User: Which surface of this bacterial YdhG-like domain-containing protein does the nanobody cover?

Target: MTNRNPDVDAWFATYENPQKDLVQAVRNVMLAADSRLGEVIKWKAPTFVYKGNVASFFPRATRHVTLMFHTGASLPDPQGIFSGEGETGRSVQIADRADLDAKSEALQGLVRAWIAARDGSN

Starting nanobody: EVQLVESGGGLVQPGGSLTLSCAASGFTSSSAIEAWYRQAPGKKRELVAAIYTPGYILYMDSVKGRFTISRDNAKNSVYLQMNSLRAEDTAVYYCARLEFGGRIKYSWGQGTLVTVSS

Predicted starting complex, target first:
């Protein structure tokens, strides 16, 4: 994918977690949503970016993969995959490959909504 | 204020077809998702289909290949063409508009009943 960042690859090279392969699979689903979505390391974790920080992995979770959408309260969630009720943040938890398959379109919808909001508000 | 008015529900035999319509008015120009949800008795409301701006379309798995969501910009209307209907599709169908790009704003229609029965 043309939107991969070698710094994130380097981070994965030293990442030790039983969910490592699932984290990589979630990463690939996110990056495939739109070639304009980027990735960097922030807060010692892979972070997706487009005119701001879209979401970061919570790398210490071992029972599921967790993505934190820092301002997820401002994103539409028609499929209902968000957890959390705070004023700004939301999370998505993914238990396994089957759960990722079930949530892949919703995750990509969140990315597209983010990009639309940022491009529409310029 | 946003107003959404659904129509087209009714009684239909298994294997039949219906077209649901949703006329929208009162919205300002903003980023929005237009969607159909359904709620069967005793179940949670669930997404059926959604049109993301700029036209990315998602369907729930059980309706893929049978249902089609579309819009007519000139009429500010959203449609749900339902083919090959099954008893499990029986529900109240709700039109929704989810505006974003600032604070999220959800708008709902009153619902239209679809009954699939012999």

Reply: It covers the target's loop from L75 to Q79, the helical residues just before it, and a helix face running from E105 to A117. All structures and outcomes here are computed rather than measured, with effects on binding inferred from models of the complex. Numbering is sequential along each chain and follows no antibody scheme.

User: Take the starting design as the incumbent, the one to beat. What does Y56D do?

Reply: The binder's Y56, in CDR2, rests against G109 and R112 on the target helix. With aspartate, predicted affinity falls sharply. The mutant has no reliable pose, but a short, charged side chain probably cannot cover the helix as the ring does.

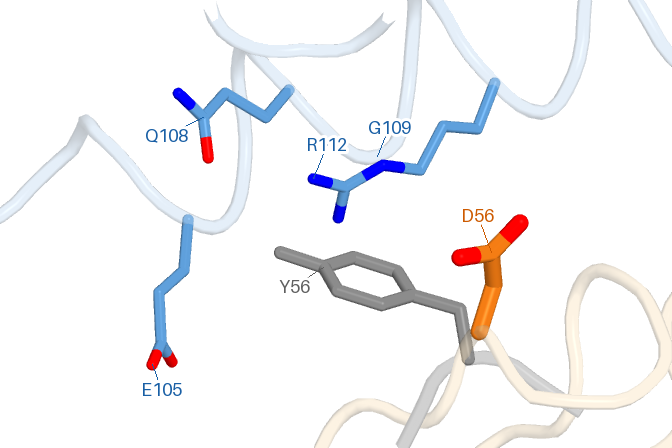
Y56D near target E105, Q108, G109 and R112, with the old side chain gray, the new one orange and target residues blue. These views use one predicted model apiece and draw its polar contacts as dashes; the text follows the consensus of the predictions, so the two can differ.

User: What about G101W in CDR3?

Reply: The glycine only grazes target A117 and S121. The modelled interaction gets much weaker, and the mutant cannot be placed with confidence. Tryptophan may be too bulky here, or the loop may need glycine's backbone freedom.

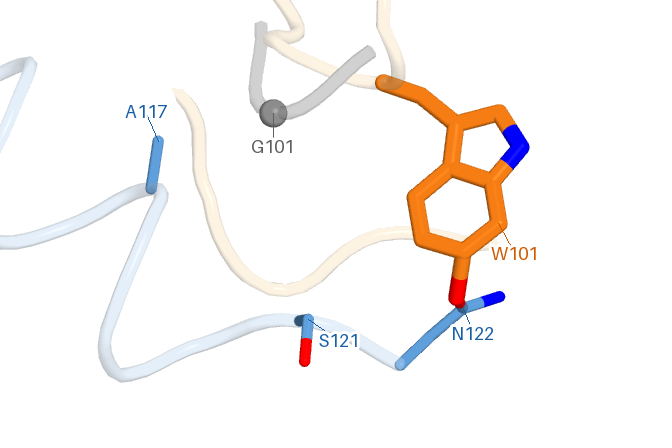
G101W beside target A117, S121 and N122.

User: And the same residue elsewhere in CDR3, I104W?

Reply: I104 lies against target S74, L75 and P76. This substitution also brings a large fall in predicted affinity. No dependable binding mode emerges, though the space that suits isoleucine plausibly cannot hold a broad, rigid indole.

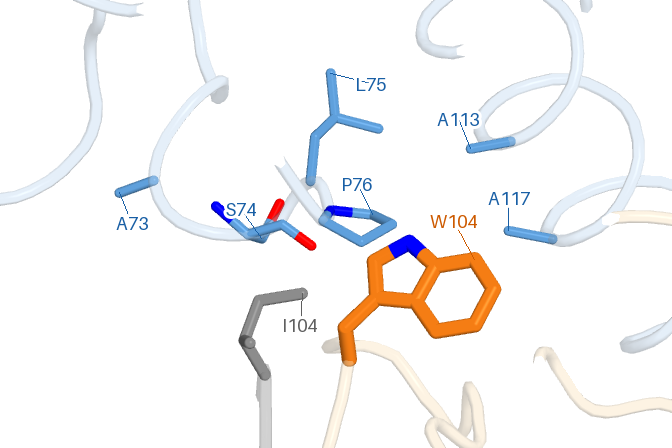
I104W with target A73 through P76, A113 and A117.

User: How does Y52A fare?

Reply: Y52 in CDR2 spans the target's loop and helix, touching P78 and G109. Trimming it to alanine greatly weakens the modelled interaction. The resulting pose is uncertain, but a methyl group presumably cannot bridge those surfaces.

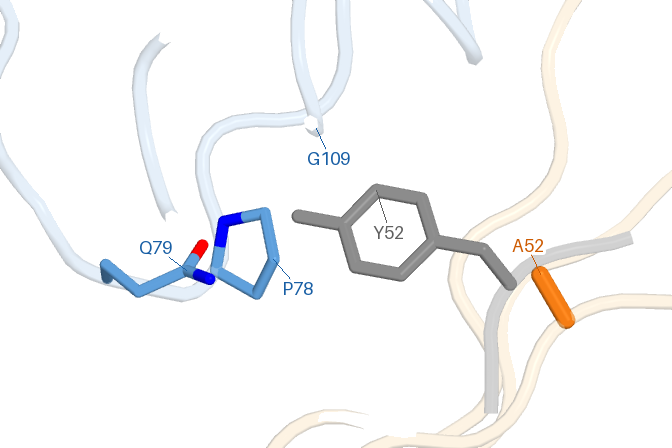
Y52A laid onto the incumbent's pose, with target P78, Q79 and G109.

User: What happens with L98D?

Reply: L98 in CDR3 sits against target P76 and P78. Predicted affinity drops steeply, so the starting design remains the incumbent. There is no trustworthy pose to inspect. A likely cost is burying a charge against proline rings, which offer nothing to replace the water it would shed.

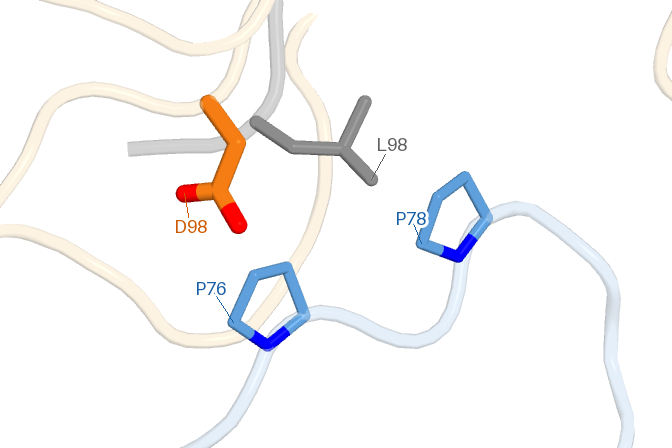
L98D overlaid on the incumbent's pose, beside target P76 and P78.

User: And T53P, in CDR2?

Reply: T53 just brushes target A116. With proline, the modelled interaction gets stronger, and this mutant becomes the incumbent. P53 settles against A116, while the binder's M60 gains contact with target Q79 and its Y106 with target P76. Proline restricts the backbone, so it may hold CDR2 in a shape that seats the wider interface better.

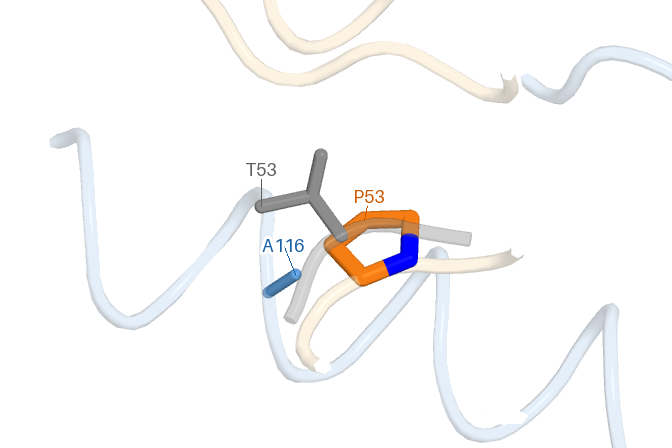
T53P next to target A116.

User: What if that position then becomes glycine, P53G?

Reply: This removes the ring lying on target A116. Predicted affinity falls a long way, and proline stays. The mutant finds no convincing placement. Glycine has no side chain and is more flexible than threonine or proline, which suggests that this position benefits from contact, rigidity or both.

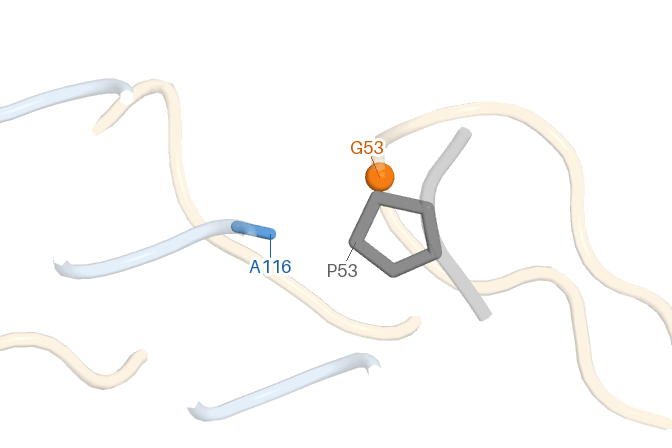
P53G next to target A116.

User: How about Y106F in CDR3?

Reply: In the incumbent, Y106 contacts target P76 and hydrogen-bonds to the backbone of D77. The modelled interaction is far weaker with phenylalanine. Losing the hydroxyl, and that bond with it, may be the cause in this background, although the pose is too uncertain to confirm it.

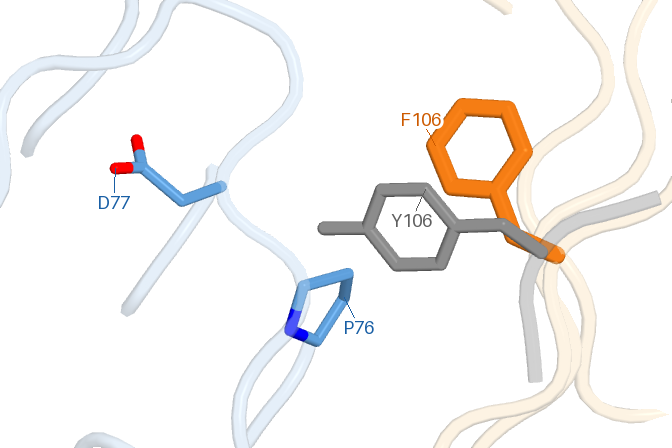
Y106F with target P76 and D77.

User: What does F100H do?

Reply: F100 in CDR3 nestles among target P76, A113 and A117. Histidine sends predicted affinity sharply down. Its contacts cannot be read reliably, but a smaller, more polar ring is probably a poor match for this nonpolar patch.

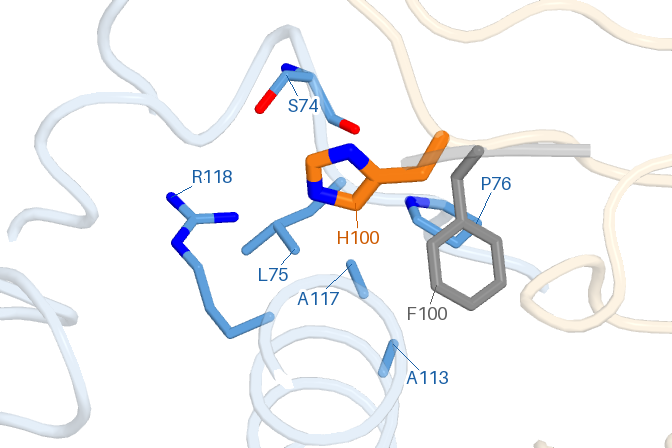
F100H among target S74, L75, P76, A113, A117 and R118.

User: And L98I?

Reply: The leucine still lies against target P76 and P78. Predicted affinity rises, so L98I joins T53P in the incumbent. Isoleucine itself touches those prolines only lightly. Elsewhere, binder Y56 gains contact with target Q108 and binder L58 with target A106, while binder Y106 loses its P76 contact and its D77 hydrogen bond. Isoleucine stays nonpolar, unlike aspartate, and its different branching may let the nanobody shift toward the helix.

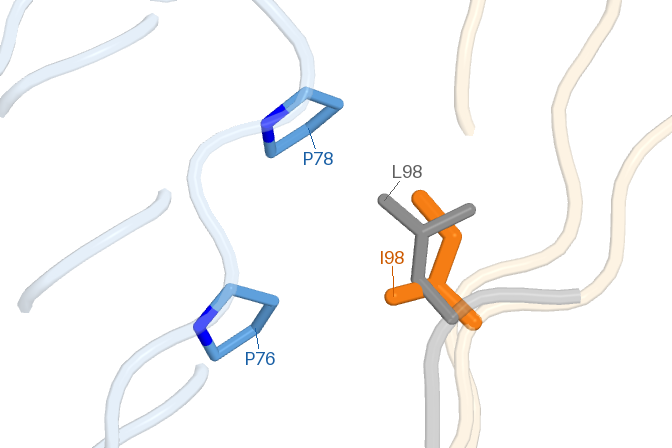
L98I beside target P76 and P78.

User: What about F100I?

Reply: F100 now reaches target A116 as well as P76, A113 and A117. The substitution leaves the modelled interaction much weaker, with no well-defined pose. Since isoleucine is hydrophobic too, the ring's size and flat shape probably matter.

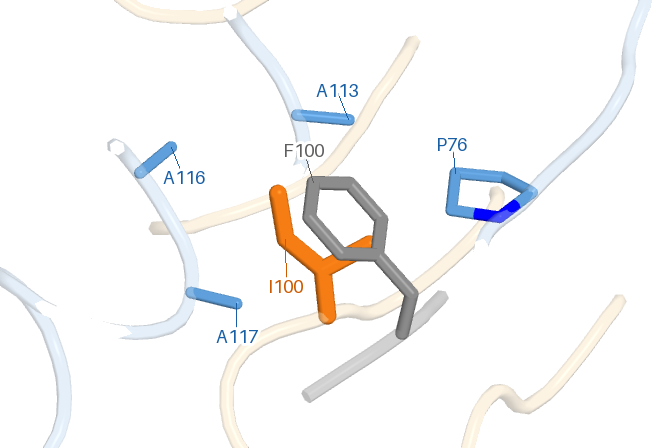
F100I with target P76, A113, A116 and A117.

User: How does S31N in CDR1 compare?

Reply: S31 makes only glancing contact with target A116. Predicted affinity rises, and the incumbent now carries S31N, T53P and L98I. Asparagine skims both A116 and A117, a difference too small to explain the gain.

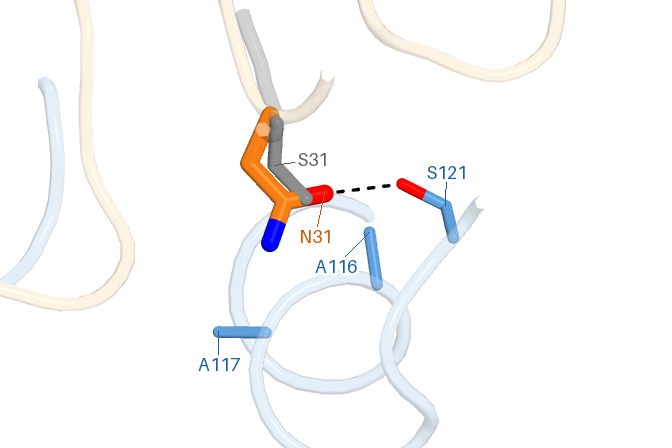
S31N near target A116, A117 and S121.

User: What happens with Y56R?

Reply: In this incumbent, Y56 lies along target Q108, G109 and R112 and hydrogen-bonds to the backbone of E105. The modelled interaction weakens greatly. Arginine keeps only the contact with R112, bringing positive charges together, and binder M60 loses target Q79. Repulsion may contribute, but aspartate also fares badly in the predictions, so the shared problem is probably the missing tyrosine.

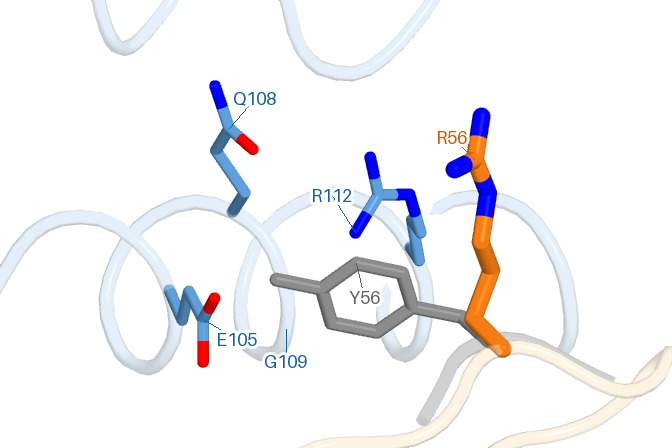
Y56R with target E105, Q108, G109 and R112.

User: And Y106R?

Reply: By now, binder Y106 merely grazes target D77. Predicted affinity is essentially unchanged, and the incumbent keeps its tyrosine. Arginine makes no consistent contact with the target. The contrast with Y106F probably reflects the background: after L98I, this tyrosine has little contact left to lose.

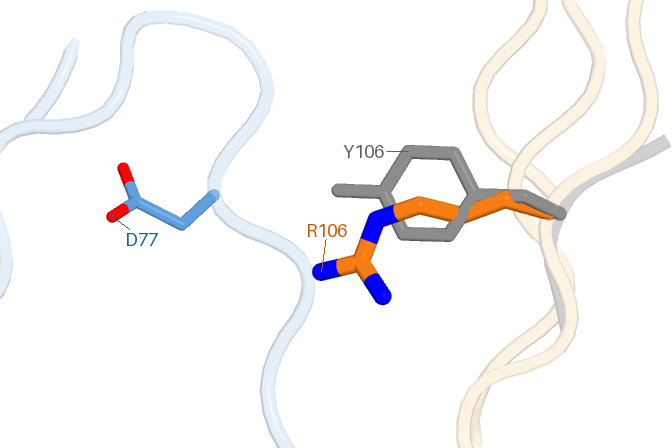
Y106R near target D77.

User: What does F100L do?

Reply: It replaces the ring covering target P76, A113, A116 and A117. Predicted affinity falls steeply. Leucine holds P76 and A117 but gives up A113 and A116. Although binder I98 gains contact with P76, binder I33 and Y52 lose target P78, and Y56 loses its bond to target E105. As with histidine and isoleucine, the side chain seems unable to fill phenylalanine's place, and here the disturbance spreads across the interface.

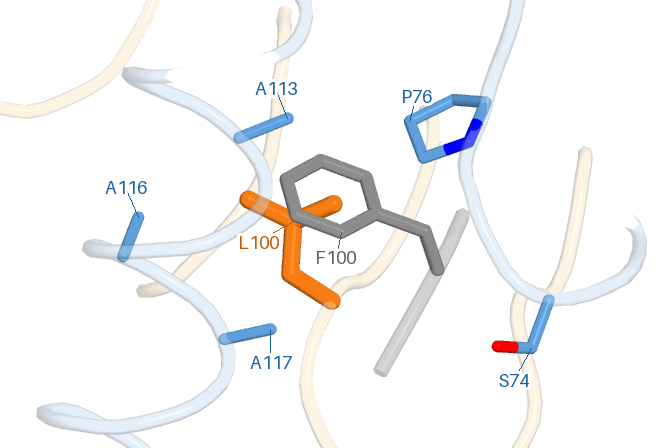
F100L among target S74, P76, A113, A116 and A117.

User: And L58F, in CDR2?

Reply: L58 rests on target E105 and A106. The modelled interaction gets weaker, though less drastically than with F100L, and leucine stays. Phenylalanine contacts target Q79 and E105, and binder Y52 gains a hydrogen bond to Q79. However, binder Y56 loses its E105 bond and G109 contact, and binder M60 loses Q79. The larger ring may push its neighbours out of position.

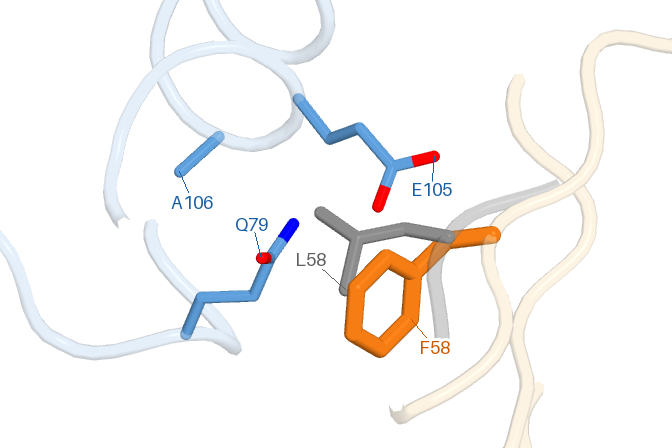
L58F with target Q79, E105 and A106.

User: Which design comes out best overall?

Reply: The one carrying S31N, T53P and L98I. Its modelled interaction is far stronger than that of the starting design, though confidence in the predicted interface is only moderate.

Its sequence: EVQLVESGGGLVQPGGSLTLSCAASGFTSSNAIEAWYRQAPGKKRELVAAIYPPGYILYMDSVKGRFTISRDNAKNSVYLQMNSLRAEDTAVYYCARIEFGGRIKYSWGQGTLVTVSS

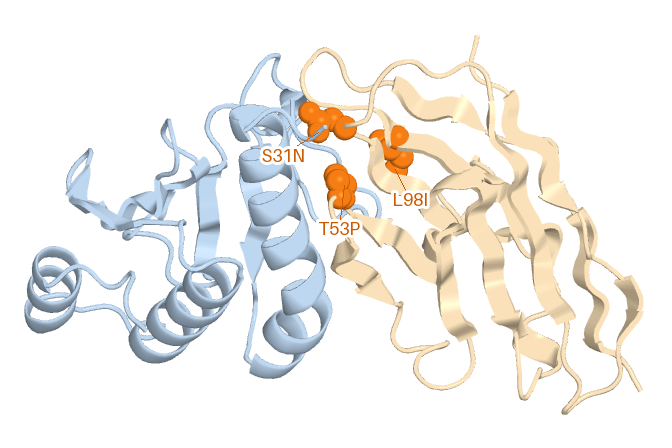
The final complex, with the target pale blue, the binder pale orange and the side chains that differ from the start as orange spheres.

User: So what does this target want from a binder?

Reply: The predictions favor closely fitted, largely nonpolar side chains around the target's P76 and P78, supplied by binder I33, Y37, L47, Y52, I98 and I104. Y37 also hydrogen-bonds to the backbone of P78, M60 meets target Q79, and K64 forms a salt bridge with target E105, though no mutant tests these framework residues or I33.

Along the target helix, they favor aromatic rings: binder Y52 and F100 bridge from the loop, while Y56 covers G109 and bonds to the backbone of E105. In support, the binder does best in the models with rigid proline at 53, isoleucine at 98, leucine at 58 and, for unclear reasons, asparagine at 31.

The predictions argue against replacing those rings, placing charge at binder positions 56 or 98, adding bulk at 58, 101 or 104, or loosening 53 with glycine. They also favor keeping the hydroxyl of binder Y106 whenever it reaches the backbone of target D77.